Substitutions in a minibinder designed against Halorussus CheW

Target, the purine-binding chemotaxis protein CheW from Halorussus (possibly a single domain): MSAAESDAGADGESLTVLEFAFGSQRYCMRIERVVEIVRKGSVTPLPNTPPHVEGVMDLRGETTRLVDPTRLLDVDEDGAKEMVLVLESGDEGPVGWLVGDVHRVRRVTTDDLDETVGSGQIKGVFTDGDHVVWIDPDDALSSR

Starting minibinder, 76 residues: REERLENHLEFLREMKEKGEYKSQEVSIHRDLIGHFVEDNFGDDGVWPLLRADDDEEGVDRLIEVAEKALEKVRNQ

Backbone model:
């Protein structure tokens, strides 16, 4: 009878994630973190910014700061990044992640999550089928 | 590619069946459908059609656009 009291009910938590890529590696984040998905427009470089900051882009009259997350995640990726995931941000204004391709919306379950490989920005890897790395954008930005 | 459109239709139809409309999810499907149509057919006139509300009428519009796009892909 002891197992019934201790089963915390962590099983089967369902998450809806957005799948995207840098090169051949697949990543995802909670769909709630993404405000919109746009094509990269003209980028205005900024002097004296961290290496992961590409510059700014105008989005309907609002300045969006563009980040190359491969610099934050220490991923060796040279491919073109033509899409922007505009993320929910605080008082500092919108932030956009430059990504290569956005694949699909997907339901995943924490039953398939391997948390033992998580470190900082990486919350873990979903292992049902293809391996998909789950990232929390707030953690990724904060760890730099 | 028709798999991407089918993915969006699956989620949108489920929302309609349940009567539960998650605004942020609808918005993401709207963006992806619009980009798909623009990329595959060169039709940027689709965006005004996709700017409906995130409710039953908005989702019905998205489904209609995605189904037309799927039909076009299948006829190529």
């Amino acid at each position: 009878m002891s197992a019934a009291e201790s089963d915390a009910g962590a099983d089967g938590e369902s998450l809806t994630v957005l799948e995207f890529a840098f090169g051949s590696q697949r990543y995802c984040m909670r769909i709630e973190r993404v405000v919109e998905i746009v094509r990269k427009g003209s980028v205005t470089p900024l002097p004296n910014t961290p290496p992961h900051v590409e510059g700014v882009m105008d989005l309907r009259g609002e300045t969006t700061r563009l980040v190359d997350p491969t610099r934050l995640l220490d991923v060796d990726e040279d491919g073109a990044k033509e899409m922007v995931l505009v993320l929910e941000s605080g008082d500092e204004g919108p932030v956009g992640w430059l990504v290569g391709d956005v694949h699909r919306v997907r339901r995943v379950t924490t039953d398939d999550l391997d948390e033992t490989v998580g470190s900082g920005q990486i919350k873990g890897v979903f292992t049902d089928g293809d391996h998909v790395v789950w990232i929390d954008p707030d953690d990724a930005l904060s760890s730099r | 590619r028709e798999e991407r459109l089918e993915n969006h239709l699956e989620f949108l139809r489920e929302m309609k069946e349940k009567g539960e409309y998650k605004s942020q999810e609808v918005s993401i499907h709207r963006d992806l459908i619009g980009h798909f149509v623009e990329d595959n057919f060169g039709d940027d006139g689709v965006w005004p059609l996709l700017r409906a509300d995130d409710d039953e009428e908005g989702v019905d519009r998205l489904i209609e656009v995605a189904e037309k796009a799927l039909e076009k892909v299948r006829n190529q």

The site consisted mainly of target strands. Binder helix 1 lay along target D101 to R107, while helix 2 covered target I31 to R39 and reached M83. All structures and effects described here were computed, and none was measured. Each round modified the parent, the best design up to that point, which was retained unless a replacement is stated.

Round 1 combined F11P+E14D+E25D+D31A. In the parent, F11 rested on target V105, R106 and R107, E14 paired with target R107, E25 touched target I31, and D31 hydrogen-bonded to the target I37 backbone beside E36. Predicted binding was much weaker. No reliable placement emerged, possibly because proline both removed the ring and disrupted helix 1.

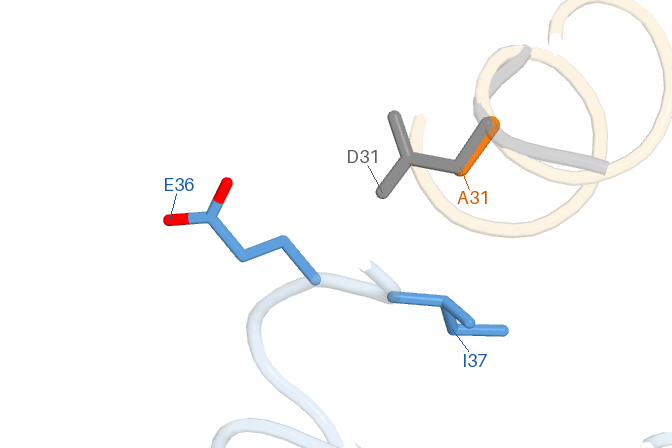
D31A near target E36 and I37, overlaid on the parent's pose, with the old side chain gray, the new one orange and target residues blue. In every panel, a dashed line is a polar contact in that particular model; the text counts only contacts that most of the models share.

Round 2, F11W+D39G, changed the same ring and the aspartate that formed a salt bridge with target R39. The pair was expected to hurt badly. The binder's position became uncertain; an oversized ring, the lost charge or a helix-loosening glycine could each have contributed.

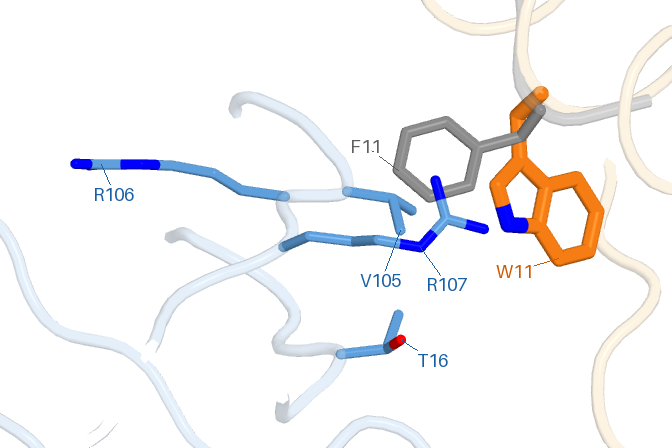
F11W overlaid on the parent's pose, beside target T16, V105, R106 and R107.

Round 3 tested H35L+E38D. H35 lay against target I37, V38 and M83 and hydrogen-bonded to the I37 backbone, while E38 grazed target R39. The modelled interaction became far weaker. No dependable pose remained, perhaps because leucine supplied neither a flat ring nor a hydrogen bond.

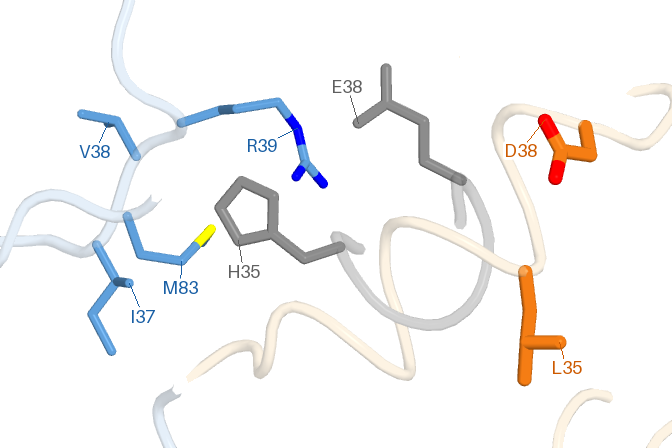
H35L+E38D overlaid on the parent's pose, near target I37, V38, R39 and M83.

Round 4 introduced R4Y+N7S+I28V+L32E. R4 paired with target D101, N7 bonded to the target V105 backbone, I28 covered target I31, V34, E36 and I37, and L32 touched target I37 and V102. This variant was expected to be a much weaker binder. Y4 and S7 lost their predecessors' polar bonds, V28 reached only target I31 and V34, and E32 put a charge against nonpolar side chains, which was probably costly.

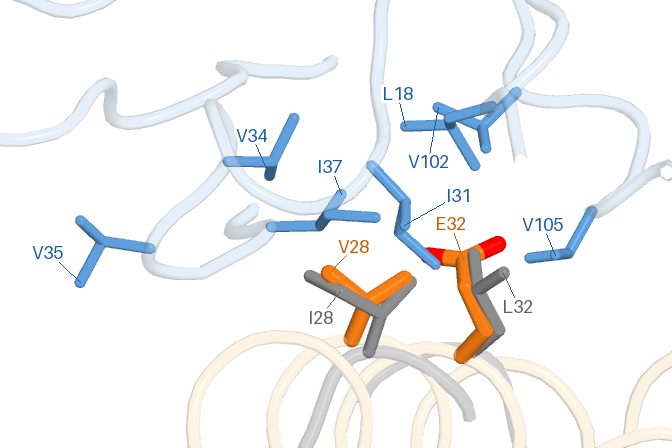
I28V+L32E among target L18, I31, V34, I37 and V102.

Round 5 made Q24K+H35F. Q24 had bonded to the backbone of target I31, E32 and V34, and H35 had sat on target I37, V38 and M83. The substitutions were predicted to improve binding, and the variant became the parent. K24 gained a salt bridge to target E88, while F35 gave up the histidine's hydrogen bond but extended its packing to target R39. A nonpolar ring plausibly suited this largely hydrophobic patch.

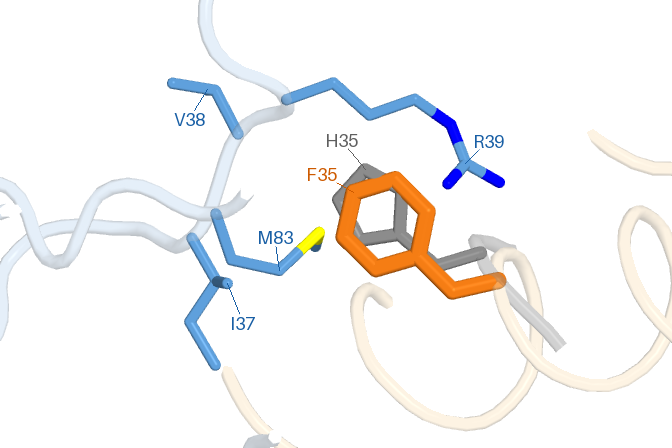
H35F against target I37, V38, R39 and M83.

In round 6, E25T+F35M replaced the glutamate on target I31 and the newly installed ring. Predicted binding was weaker. T25 scarcely reached target I31, whereas M35 kept the ring's partners and added a backbone hydrogen bond to target R39. Either the shorter threonine or the more flexible methionine may have packed less well.

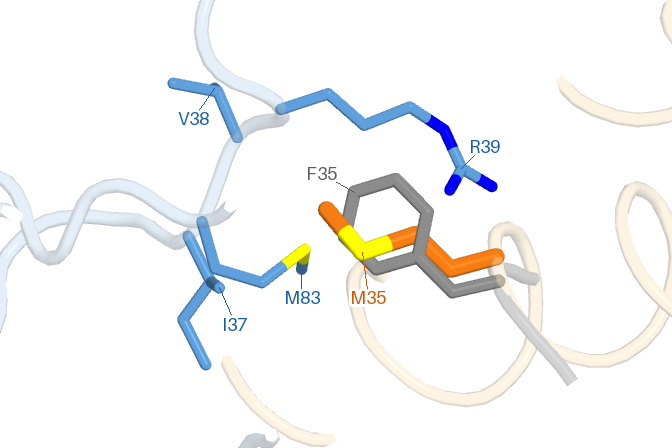
F35M against target I37, V38, R39 and M83.

Round 7 comprised N7D+V26I+R30K+F35Y. N7 bonded to the target V105 backbone and F35 covered its hydrophobic patch; V26 and R30 had no lasting target contact. The set was expected to hurt. D7 gained a salt bridge to target R104, but Y35 lost target I37, suggesting that the added hydroxyl shifted the ring.

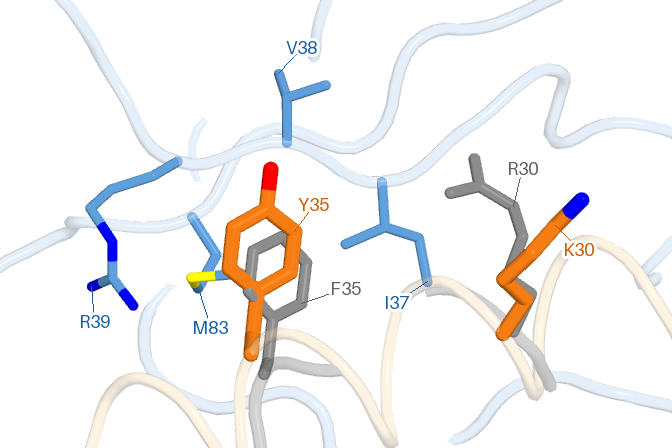
F35Y+R30K, with target I37, V38, R39 and M83.

Round 8, R4Y+F11V+E14A+D39E, altered the ring on target V105 to R107 and the salt bridges from R4, E14 and D39 to target D101, R107 and R39, respectively. The modelled interaction weakened sharply. Those bridges disappeared, Y4 rested on target H103, and V11 only brushed target V105. Helix 1 had probably lost much of its hold.

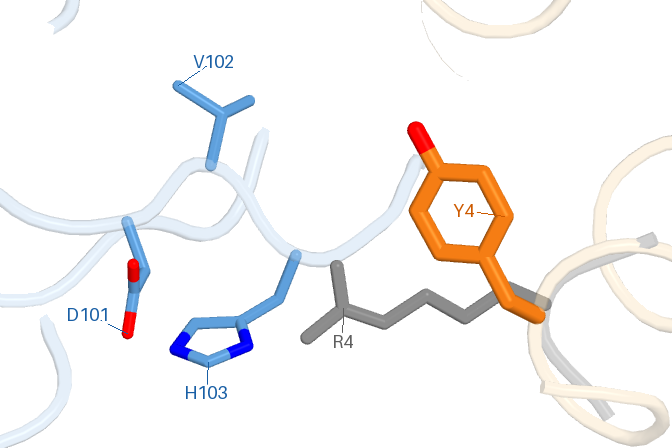
R4Y beside target D101, V102 and H103.

Round 9 applied I28W+F35S to the residues packed on either side of target I37. The pair was predicted to impair binding severely. The binder could not be placed with confidence, consistent with crowding at position 28, an emptied patch at 35, or both.

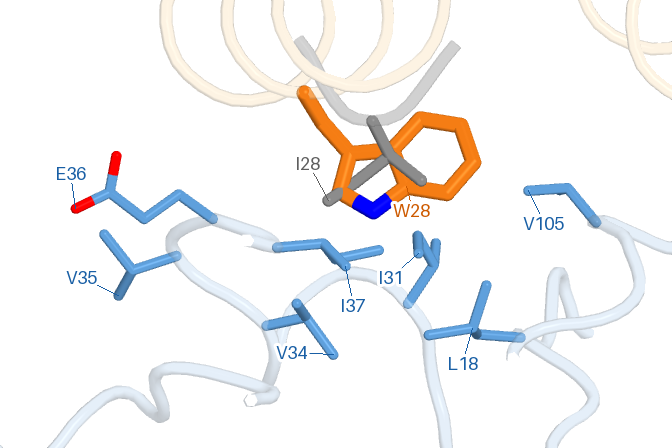
I28W among target L18, I31, V34, E36 and I37.

Round 10 tested R4N+I28M. R4 engaged target D101, V102 and H103, and I28 spanned target I31, V34, E36 and I37. The result was expected to be a weaker binder. M28 kept the same partners, but N4 only skimmed target H103 and R104. Lost anchoring at position 4 or a poorer fit of the unbranched methionine could account for this.

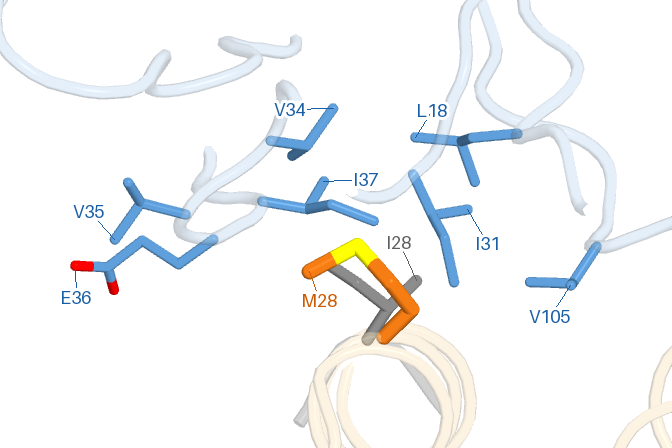
I28M among target L18, I31, V34, E36 and I37.

Round 11, F35W+D39Q, changed the ring and the acid that both contacted target R39. Predicted binding was far weaker. No trustworthy pose was obtained; tryptophan may have been too large, and glutamine could not preserve the charge pair.

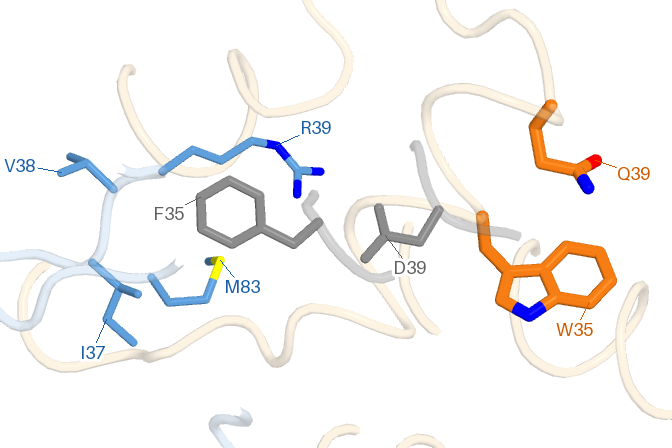
F35W+D39Q overlaid on the parent's pose, near target I37, V38, R39 and M83.

Round 12 combined R4L+H8N+H29L+D31N. R4 bonded to target D101, V102 and H103, H8 had no persistent contact, H29 touched target V105, and D31 bonded to the target I37 backbone. The modelled interaction grew stronger, and this variant became the parent. L4 packed on target H103, L29 on target V105, and N31 kept its bond while also packing on target I37. N8 hydrogen-bonded to the backbone of target H103 and V105. An amide suits an exposed strand edge, which may have offset the bonds lost by R4, N7 and E14, although no substitution was isolated.

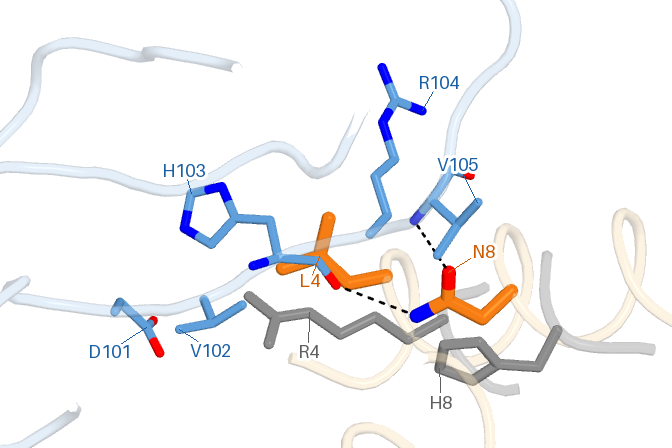
R4L+H8N along target D101 to V105.

Round 13 made E17R+K24Q. E17 had no stable target contact, while K24 now lay on target I31 and V34 and bonded to the V34 backbone. Predicted binding was essentially unchanged. R17 found no partner, and Q24 bonded to the backbone of target I31, E32 and V34, apparently an even trade.

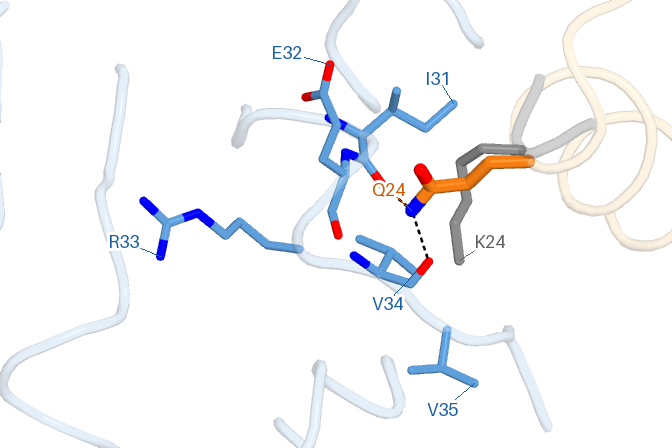
K24Q beside target I31, E32 and V34.

Round 14, K24Q+R61K, changed that lysine together with a helix 4 arginine lacking target contacts. The pair was expected neither to help nor to hurt. Q24 retained target I31 and the V34 backbone bond. This tolerance hinted that H35F had mattered more than Q24K in round 5, though the parent had since changed.

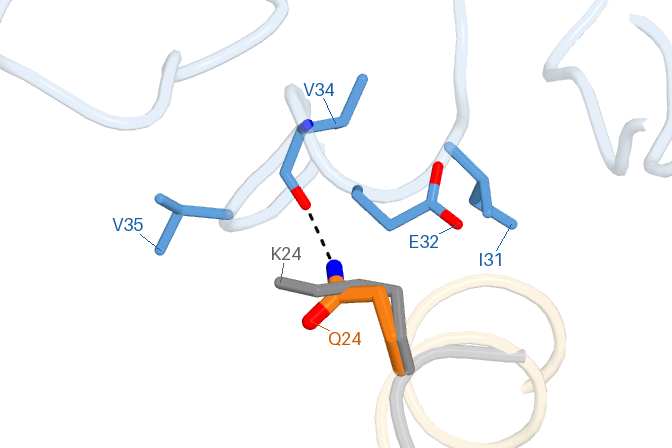
K24Q with target I31, E32, V34 and V35.

Round 15 introduced L4E+F11S+N31W+F35E. L4 touched target H103, F11 covered target T16 and V105 to R107, and N31 and F35 both lay on target I37. A much weaker binder was predicted. E4 and E35 formed salt bridges with target R26 and R39, but S11 hardly touched the target, E35 abandoned the hydrophobic patch, and W31 lost the backbone bond. New charge pairs apparently could not replace the two phenylalanines.

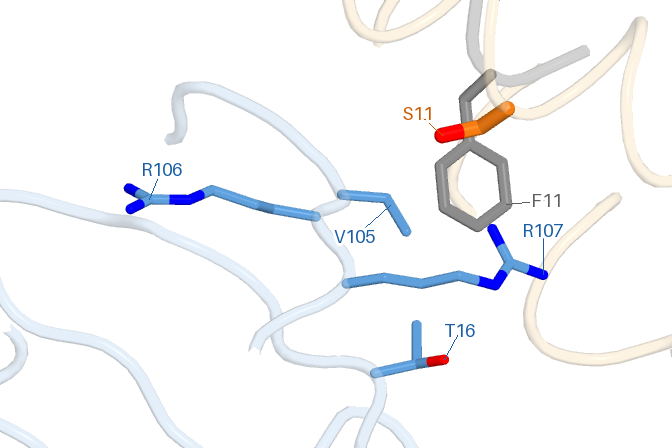
F11S beside target T16, V105, R106 and R107.

Round 16 tested N7D+D54S. N7 by then rested on target R104, and D54, in a loop, had no regular target contact. The pair was expected to help, and the variant became the parent. D7 added a salt bridge to target R104, and binder L32 gained packing on target L18 and H103. The charge pair was the likelier cause, since S54 stayed out of contact; in round 7, the other substitutions may have masked its benefit.

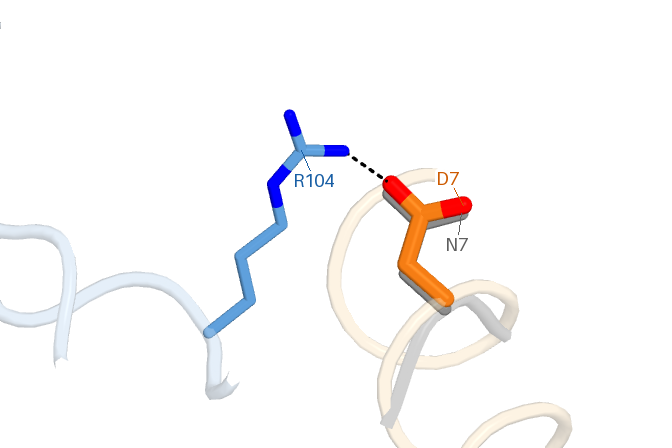
N7D beside target R104.

Round 17 comprised R1K+D7T+K24R+L29F. R1 had no target partner, D7 paired with target R104, K24 with target E88, and L29 touched target V105. The modelled interaction stayed about the same. T7 hydrogen-bonded to target R104, R24 kept the salt bridge, and F29 remained on target V105. Similar contacts, plus a restored bridge from E14 to target R107, may have balanced the losses.

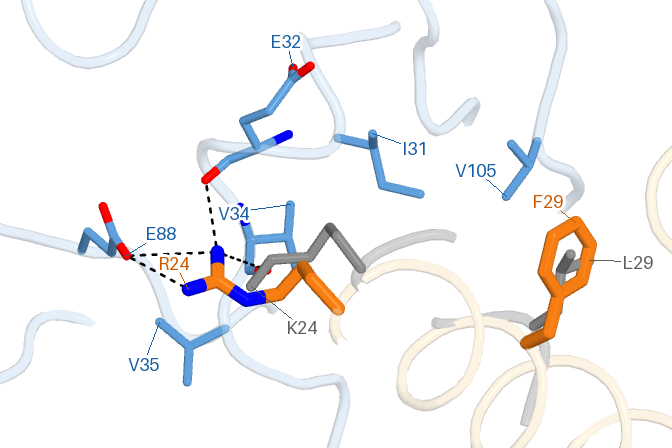
K24R+L29F near target E32, V34, V35, E88 and V105.

Round 18 made K24E+E25Q. K24 contacted target I31, V34 and E88, and E25 engaged target T16 and R107. Predicted binding changed little. E24 lost contact, Q25 moved onto target I31, and binder E14 took over the bridge to target R107. The lysine's contacts thus appeared dispensable.

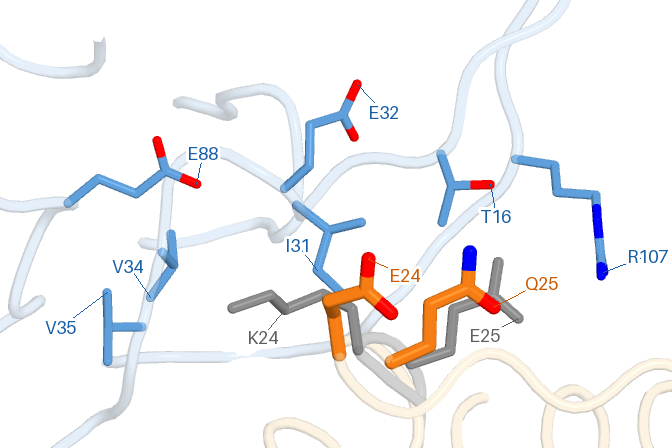
K24E+E25Q near target T16, I31, V34, E88 and R107.

The best design came from round 16 and carried R4L+N7D+H8N+Q24K+H29L+D31N+H35F+D54S. Its interface was modelled with confidence, and its predicted binding was far stronger than that of the starting design.

Final sequence: REELLEDNLEFLREMKEKGEYKSKEVSILRNLIGFFVEDNFGDDGVWPLLRADSDEEGVDRLIEVAEKALEKVRNQ

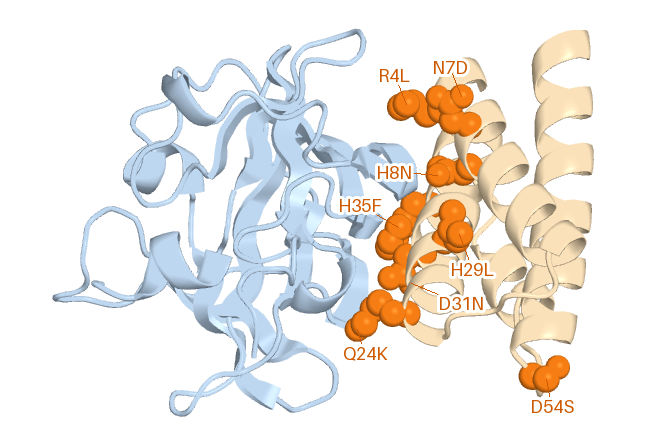
The final complex, with the target pale blue, the binder pale orange and side chains that differ from the start as orange spheres.

Overall, the predictions favored a hydrophobic center: binder F11 over target V105 to R107, I28 and L32 against target L18 and I37, and F35 over target I37, V38, R39 and M83. Around it, they favored asparagines at binder positions 8 and 31 to bond with exposed target backbone, and aspartates at 7 and 39 facing target R104 and R39. Leucine served at binder positions 4 and 29, while position 24 tolerated varied polar side chains and threonine was tolerated at 7. Because substitutions always came in groups, these individual preferences remained inferences. The predictions disfavored variants that shrank or enlarged either phenylalanine, replaced I28 or D39, put proline in helix 1, or placed an acid at binder position 32 or 35.